Scientist: The surface this antibody Fv covers is a helical patch and an adjoining loop on a winged helix-turn-helix domain-containing protein from Bacteroidales.

Target: MDKEQIGELAGIIWRTLNEKGKLSFEALLHETMLDSESVSTAIGWLAREDKIRFDEQNGITAFYVYHERYY

Starting design: VH: EVQLVESGGGLVQPGGSLRLSCAASEFTLSIFPMSWVRQAPGKGLEWVSVINNNGNTNYADSVKGRFTISRDNSKNTLYLQMNSLRAEDTGVYYCARANRILGFYWGQGTLVTVSS VL: DIQMTQSPSSLSASVGDRVTITCQASQDISSYLNWYQQKPGKAPKLLIFDASRLQTGVPSRFSASGSGTDFTFTISSLQPEDIATYYCHQLDEIPYTFGQGTRLEIK

Colleague: Numbering runs sequentially along each chain. All structures and effects on binding are computed rather than measured.

Scientist: What does light-chain S31R+R53M do? S31 hydrogen-bonds to target K20, and R53 forms a salt bridge with target E19.

Colleague: It is predicted to impair binding, and no reliable pose emerges. Losing the salt bridge or placing arginine near a lysine could be responsible. The starting sequence remains the working design.

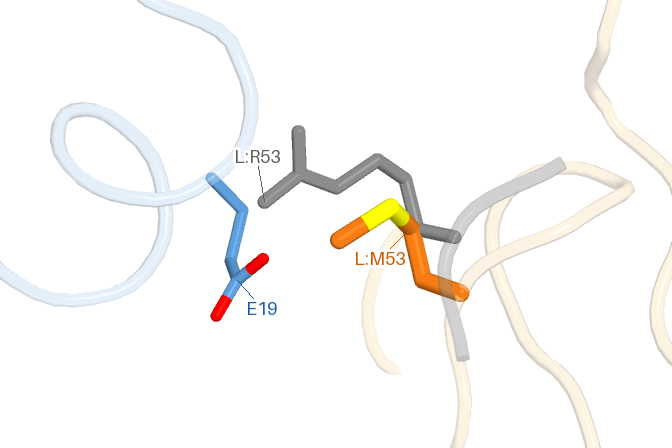
Light-chain R53M beside target E19, with the old side chain gray, the new one orange and the target blue. These views use one predicted model apiece and draw its polar contacts as dashes; the description keeps to bonds found in a majority of the models.

Scientist: And heavy-chain L102I, where leucine rests against target R15?

Colleague: Predicted affinity is lower. Isoleucine still meets R15, so the contacts don't explain the loss.

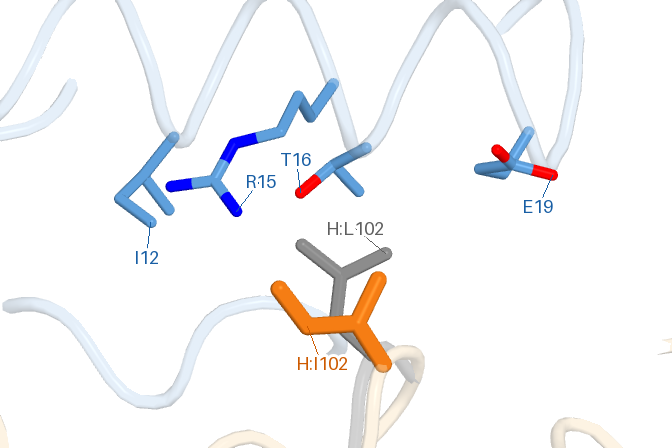
Heavy-chain L102I with target I12, R15, T16 and E19.

Scientist: What about heavy-chain N53G+R100E? N53 hydrogen-bonds to target S38 and the D35 backbone. R100 hydrogen-bonds to target H30 and E31 and contacts M33.

Colleague: That variant is predicted to bind far more weakly, and its placement is uncertain. Glycine cannot make side-chain hydrogen bonds, and glutamate may repel target E31. Either could contribute.

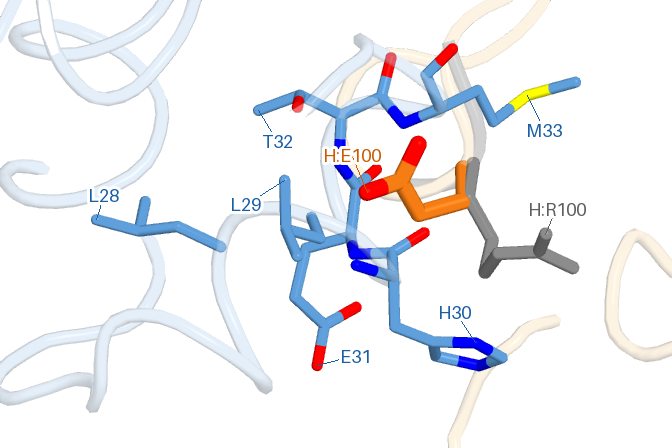
Heavy-chain R100E, laid onto the earlier design's pose, near target H30, E31 and M33.

Scientist: How does heavy-chain N54D+A98M fare? N54 grazes target D35, while A98 contacts target M33.

Colleague: It is predicted to be tolerated, with no clear gain, so it isn't kept. Both contacts persist, though light-chain S31 loses its hydrogen bond to target K20. There seems to be room for methionine.

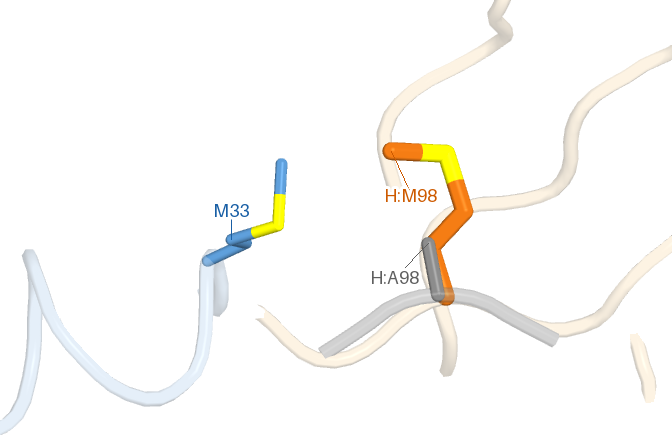
Heavy-chain A98M beside target M33.

Scientist: Take heavy-chain P33F + light-chain Q55Y. The proline lies against target M33, and the glutamine brushes target R15.

Colleague: The pair is predicted to destabilize the complex. Phenylalanine still meets M33, tyrosine finds no lasting partner, and heavy-chain T28 trades its hydrogen bonds with target E8 for bonding to Q5. The bulky phenylalanine may shift its loop.

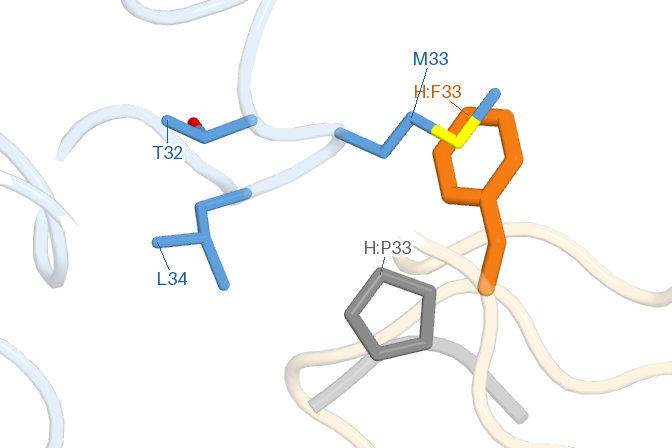
Heavy-chain P33F with target T32, M33 and L34.

Scientist: What of heavy-chain I31V+I101V? I31 contacts target Q5, E8 and L9, and I101 contacts target K20 and E31.

Colleague: This is predicted to improve binding and becomes the working design. V31 keeps Q5 and L9, while V101 keeps its partners and adds a backbone hydrogen bond to E31. Smaller side chains may let the loops settle, though neither substitution can be credited alone.

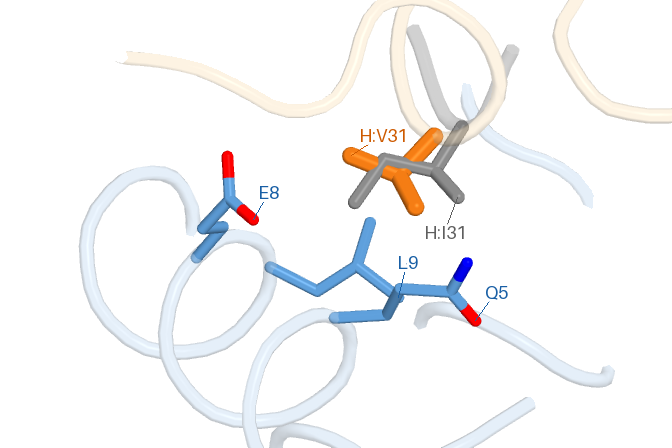
Heavy-chain I31V with target Q5, E8 and L9.

Scientist: And heavy-chain T28M+R100N? T28 touches target Q5 and hydrogen-bonds to E8. R100 lies along target H30, E31 and M33, bonding to the H30 backbone.

Colleague: Predicted affinity is much lower, with no dependable structure to inspect. Methionine lacks threonine's hydroxyl and asparagine lacks arginine's reach, so both sites may suffer.

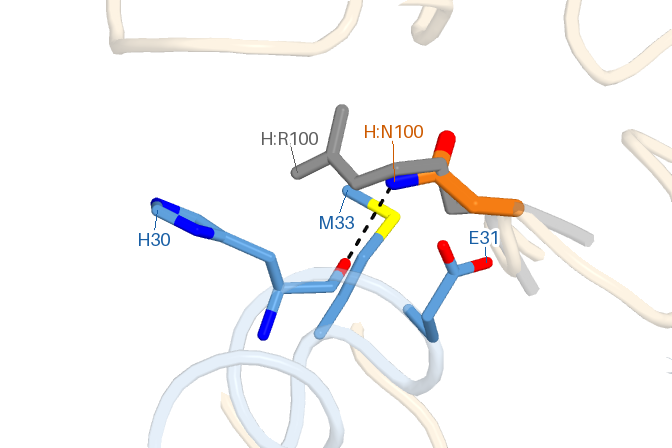
Heavy-chain R100N with target H30, E31 and M33.

Scientist: Heavy-chain F32Y adds a hydroxyl to a ring touching target E8 and I12. What follows?

Colleague: The variant is predicted to bind more tightly and is carried forward. Tyrosine keeps I12 but not E8, and heavy-chain N53 gains contact with target L34. The hydroxyl shows no hydrogen bond to the target, so the benefit may be indirect.

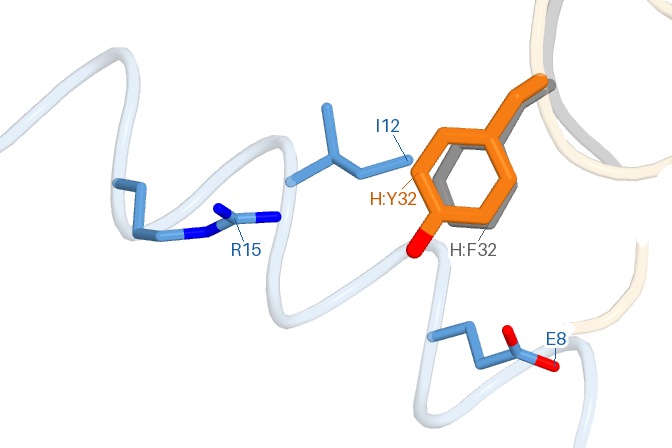
Heavy-chain F32Y with target E8, I12 and R15.

Scientist: Consider light-chain Y32L+D50V. This tyrosine lies against target H30 and E31, hydrogen-bonding to E31, and D50 forms a salt bridge with target K20.

Colleague: Together they are predicted to be damaging. Leucine only skims E31, and valine scarcely reaches K20. These charged target residues probably need polar partners, which hydrocarbon side chains cannot be.

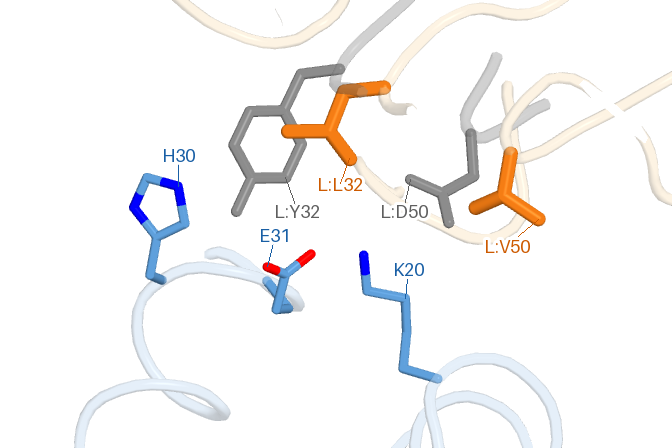
Light-chain Y32L+D50V with target K20, H30 and E31.

Scientist: What happens with heavy-chain N52L+N99S? Both asparagines lightly touch target M33, and N99 also grazes target I12, E31 and T32.

Colleague: They are predicted to stabilize the complex, and both join the working design. Leucine now nestles against M33, while serine retains only a faint contact there. Better hydrophobic enclosure of the methionine is plausible, but serine may contribute too.

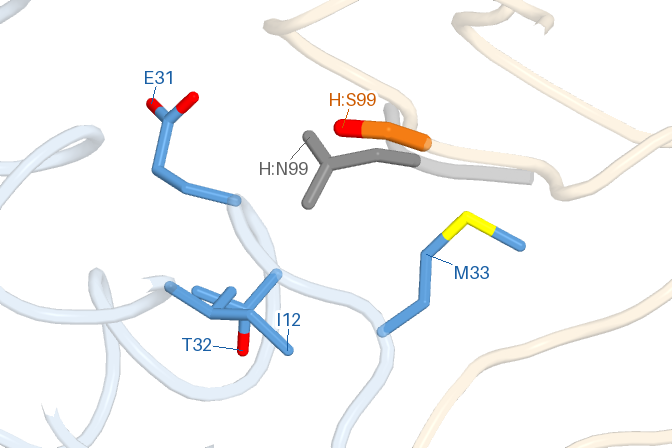
Heavy-chain N99S with target I12, E31, T32 and M33.

Scientist: And light-chain Y32S alone, at the tyrosine that meets target H30 and bonds to E31?

Colleague: It is predicted to impair binding severely. Serine makes no consistent target contact. It has a hydroxyl, but the ring presumably supplies both the packing surface and the reach to E31.

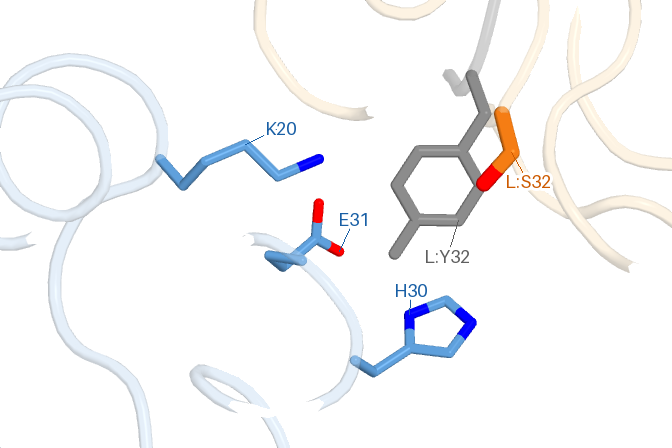
Light-chain Y32S with target K20, H30 and E31.

Scientist: How about heavy-chain T28H+V101Y? T28 touches target Q5 and bonds to E8, while V101 contacts target K20 and E31.

Colleague: The variant is predicted to bind much more weakly. Histidine preserves the E8 bonds and adds contact with target E4. Tyrosine leaves E31 for target E19, which loses its contact with light-chain F49. The large ring may crowd that region, though its effect isn't isolated.

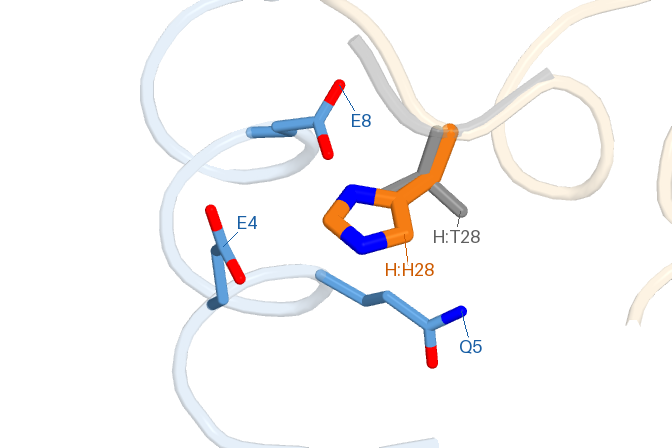
Heavy-chain T28H with target E4, Q5 and E8.

Scientist: Light-chain R53K changes the arginine that forms a salt bridge with target E19. What is the result?

Colleague: Predicted affinity is higher, so lysine enters the working design. It lies against E19 and hydrogen-bonds to its backbone, without the salt bridge. Its slimmer tip may simply fit better there.

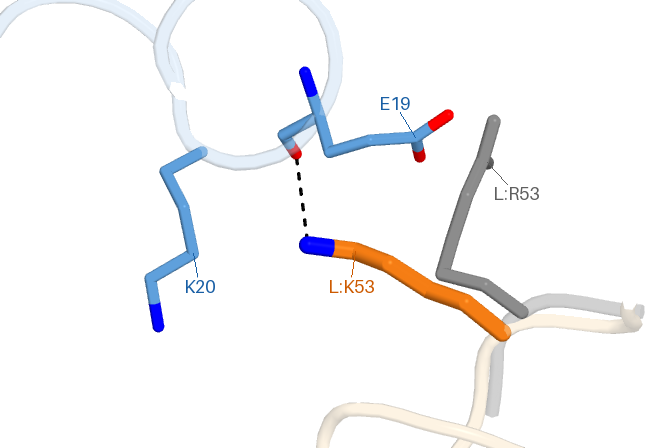
Light-chain R53K with target E19 and K20.

Scientist: And heavy-chain T28S+L52V? T28 has its target Q5 contact and E8 bonds, and L52 sits against target M33.

Colleague: This is predicted to destabilize the complex. Serine keeps the E8 bonds but loses Q5, and valine hardly reaches M33. Lost packing probably outweighs a new hydrogen bond from heavy-chain S30 to Q5.

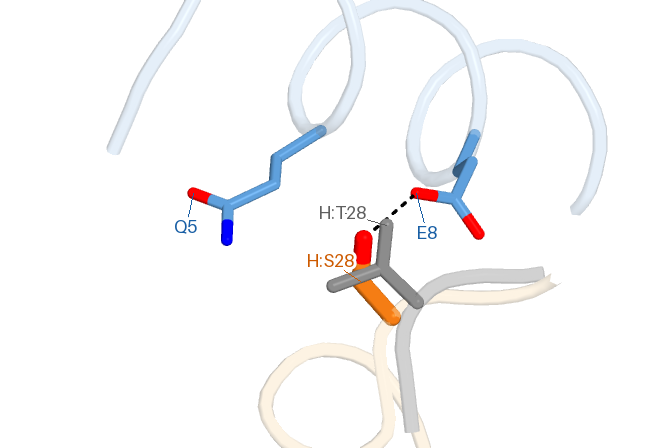
Heavy-chain T28S with target Q5 and E8.

Scientist: What does heavy-chain P33D do, replacing the proline against target M33?

Colleague: It is predicted to be highly damaging, and the binding geometry is unresolved. A charge likely suits the methionine's surroundings poorly, and proline may also shape the loop, which would fit the phenylalanine variant too.

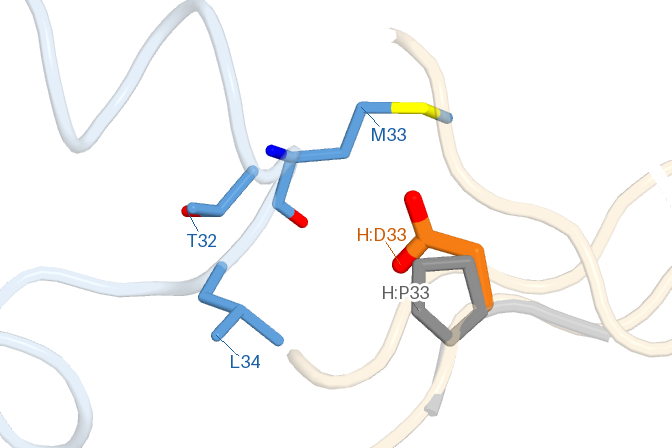
Heavy-chain P33D, laid onto the earlier design's pose, near target T32, M33 and L34.

Scientist: How does heavy-chain F27L+V31T compare? F27 brushes target E8, and V31 contacts target Q5 and L9.

Colleague: Predicted affinity is lower. Leucine still grazes E8, while threonine keeps L9 and hydrogen-bonds to Q5. Heavy-chain S30 and Y32 gain hydrogen bonds too, but heavy-chain L52 loses its packing against target M33. The added polar contacts may not repay that loss and the cost of shedding water.

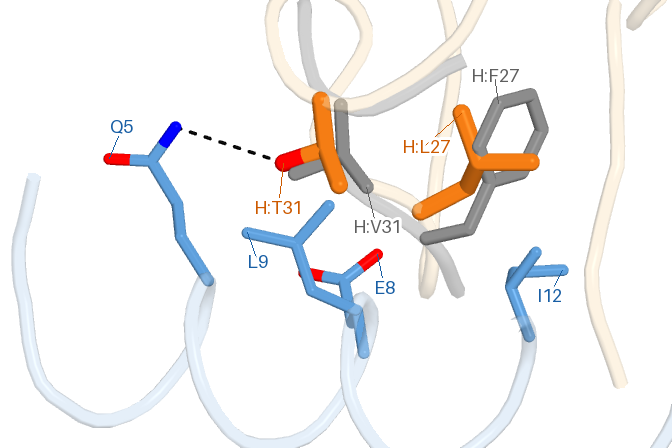
Heavy-chain F27L+V31T with target Q5, E8, L9 and I12.

Scientist: Which design is best overall?

Colleague: The one carrying heavy-chain I31V+F32Y+N52L+N99S+I101V and light-chain R53K. It is predicted to bind far more tightly than the start, with a confidently modelled interface.

Final design: VH: EVQLVESGGGLVQPGGSLRLSCAASEFTLSVYPMSWVRQAPGKGLEWVSVILNNGNTNYADSVKGRFTISRDNSKNTLYLQMNSLRAEDTGVYYCARASRVLGFYWGQGTLVTVSS VL: DIQMTQSPSSLSASVGDRVTITCQASQDISSYLNWYQQKPGKAPKLLIFDASKLQTGVPSRFSASGSGTDFTFTISSLQPEDIATYYCHQLDEIPYTFGQGTRLEIK

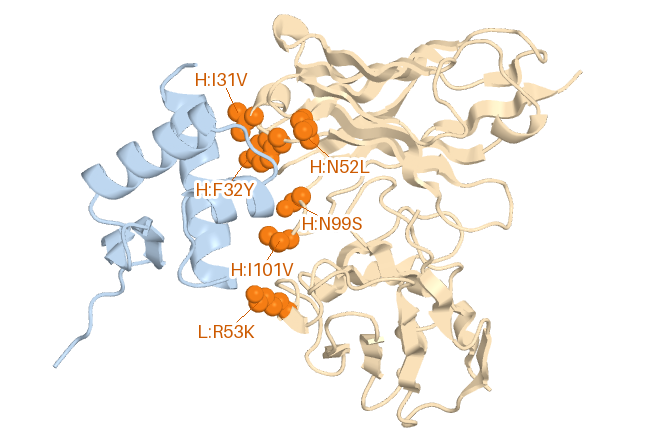
The final complex, with the target pale blue, the binder pale orange and side chains that differ from the start as orange spheres.

Scientist: What does this target want from a binder?

Colleague: The predictions favor nonpolar packing around target M33, supplied by heavy-chain P33 and L52 and light-chain Y96. Beside it, target H30 and E31 suit long or aromatic side chains that both pack and hydrogen-bond, namely heavy-chain R100 and light-chain Y32.

Along target Q5 to I12, they favor heavy-chain T28, V31 and Y32, with heavy-chain L102 against R15 and a compact V101 against E31. Polar partners complete the interface: heavy-chain N53 for target D35 and S38, acidic light-chain D50 for K20, and light-chain K53 for E19.

Single substitutions argue against aspartate at heavy-chain 33, isoleucine at heavy-chain 102 and serine at light-chain 32. Paired ones suggest, less certainly, avoiding bulk at heavy-chain 33 and 101, replacement of heavy-chain R100 or light-chain D50, and hydrogen bonds gained at the expense of packing around target M33.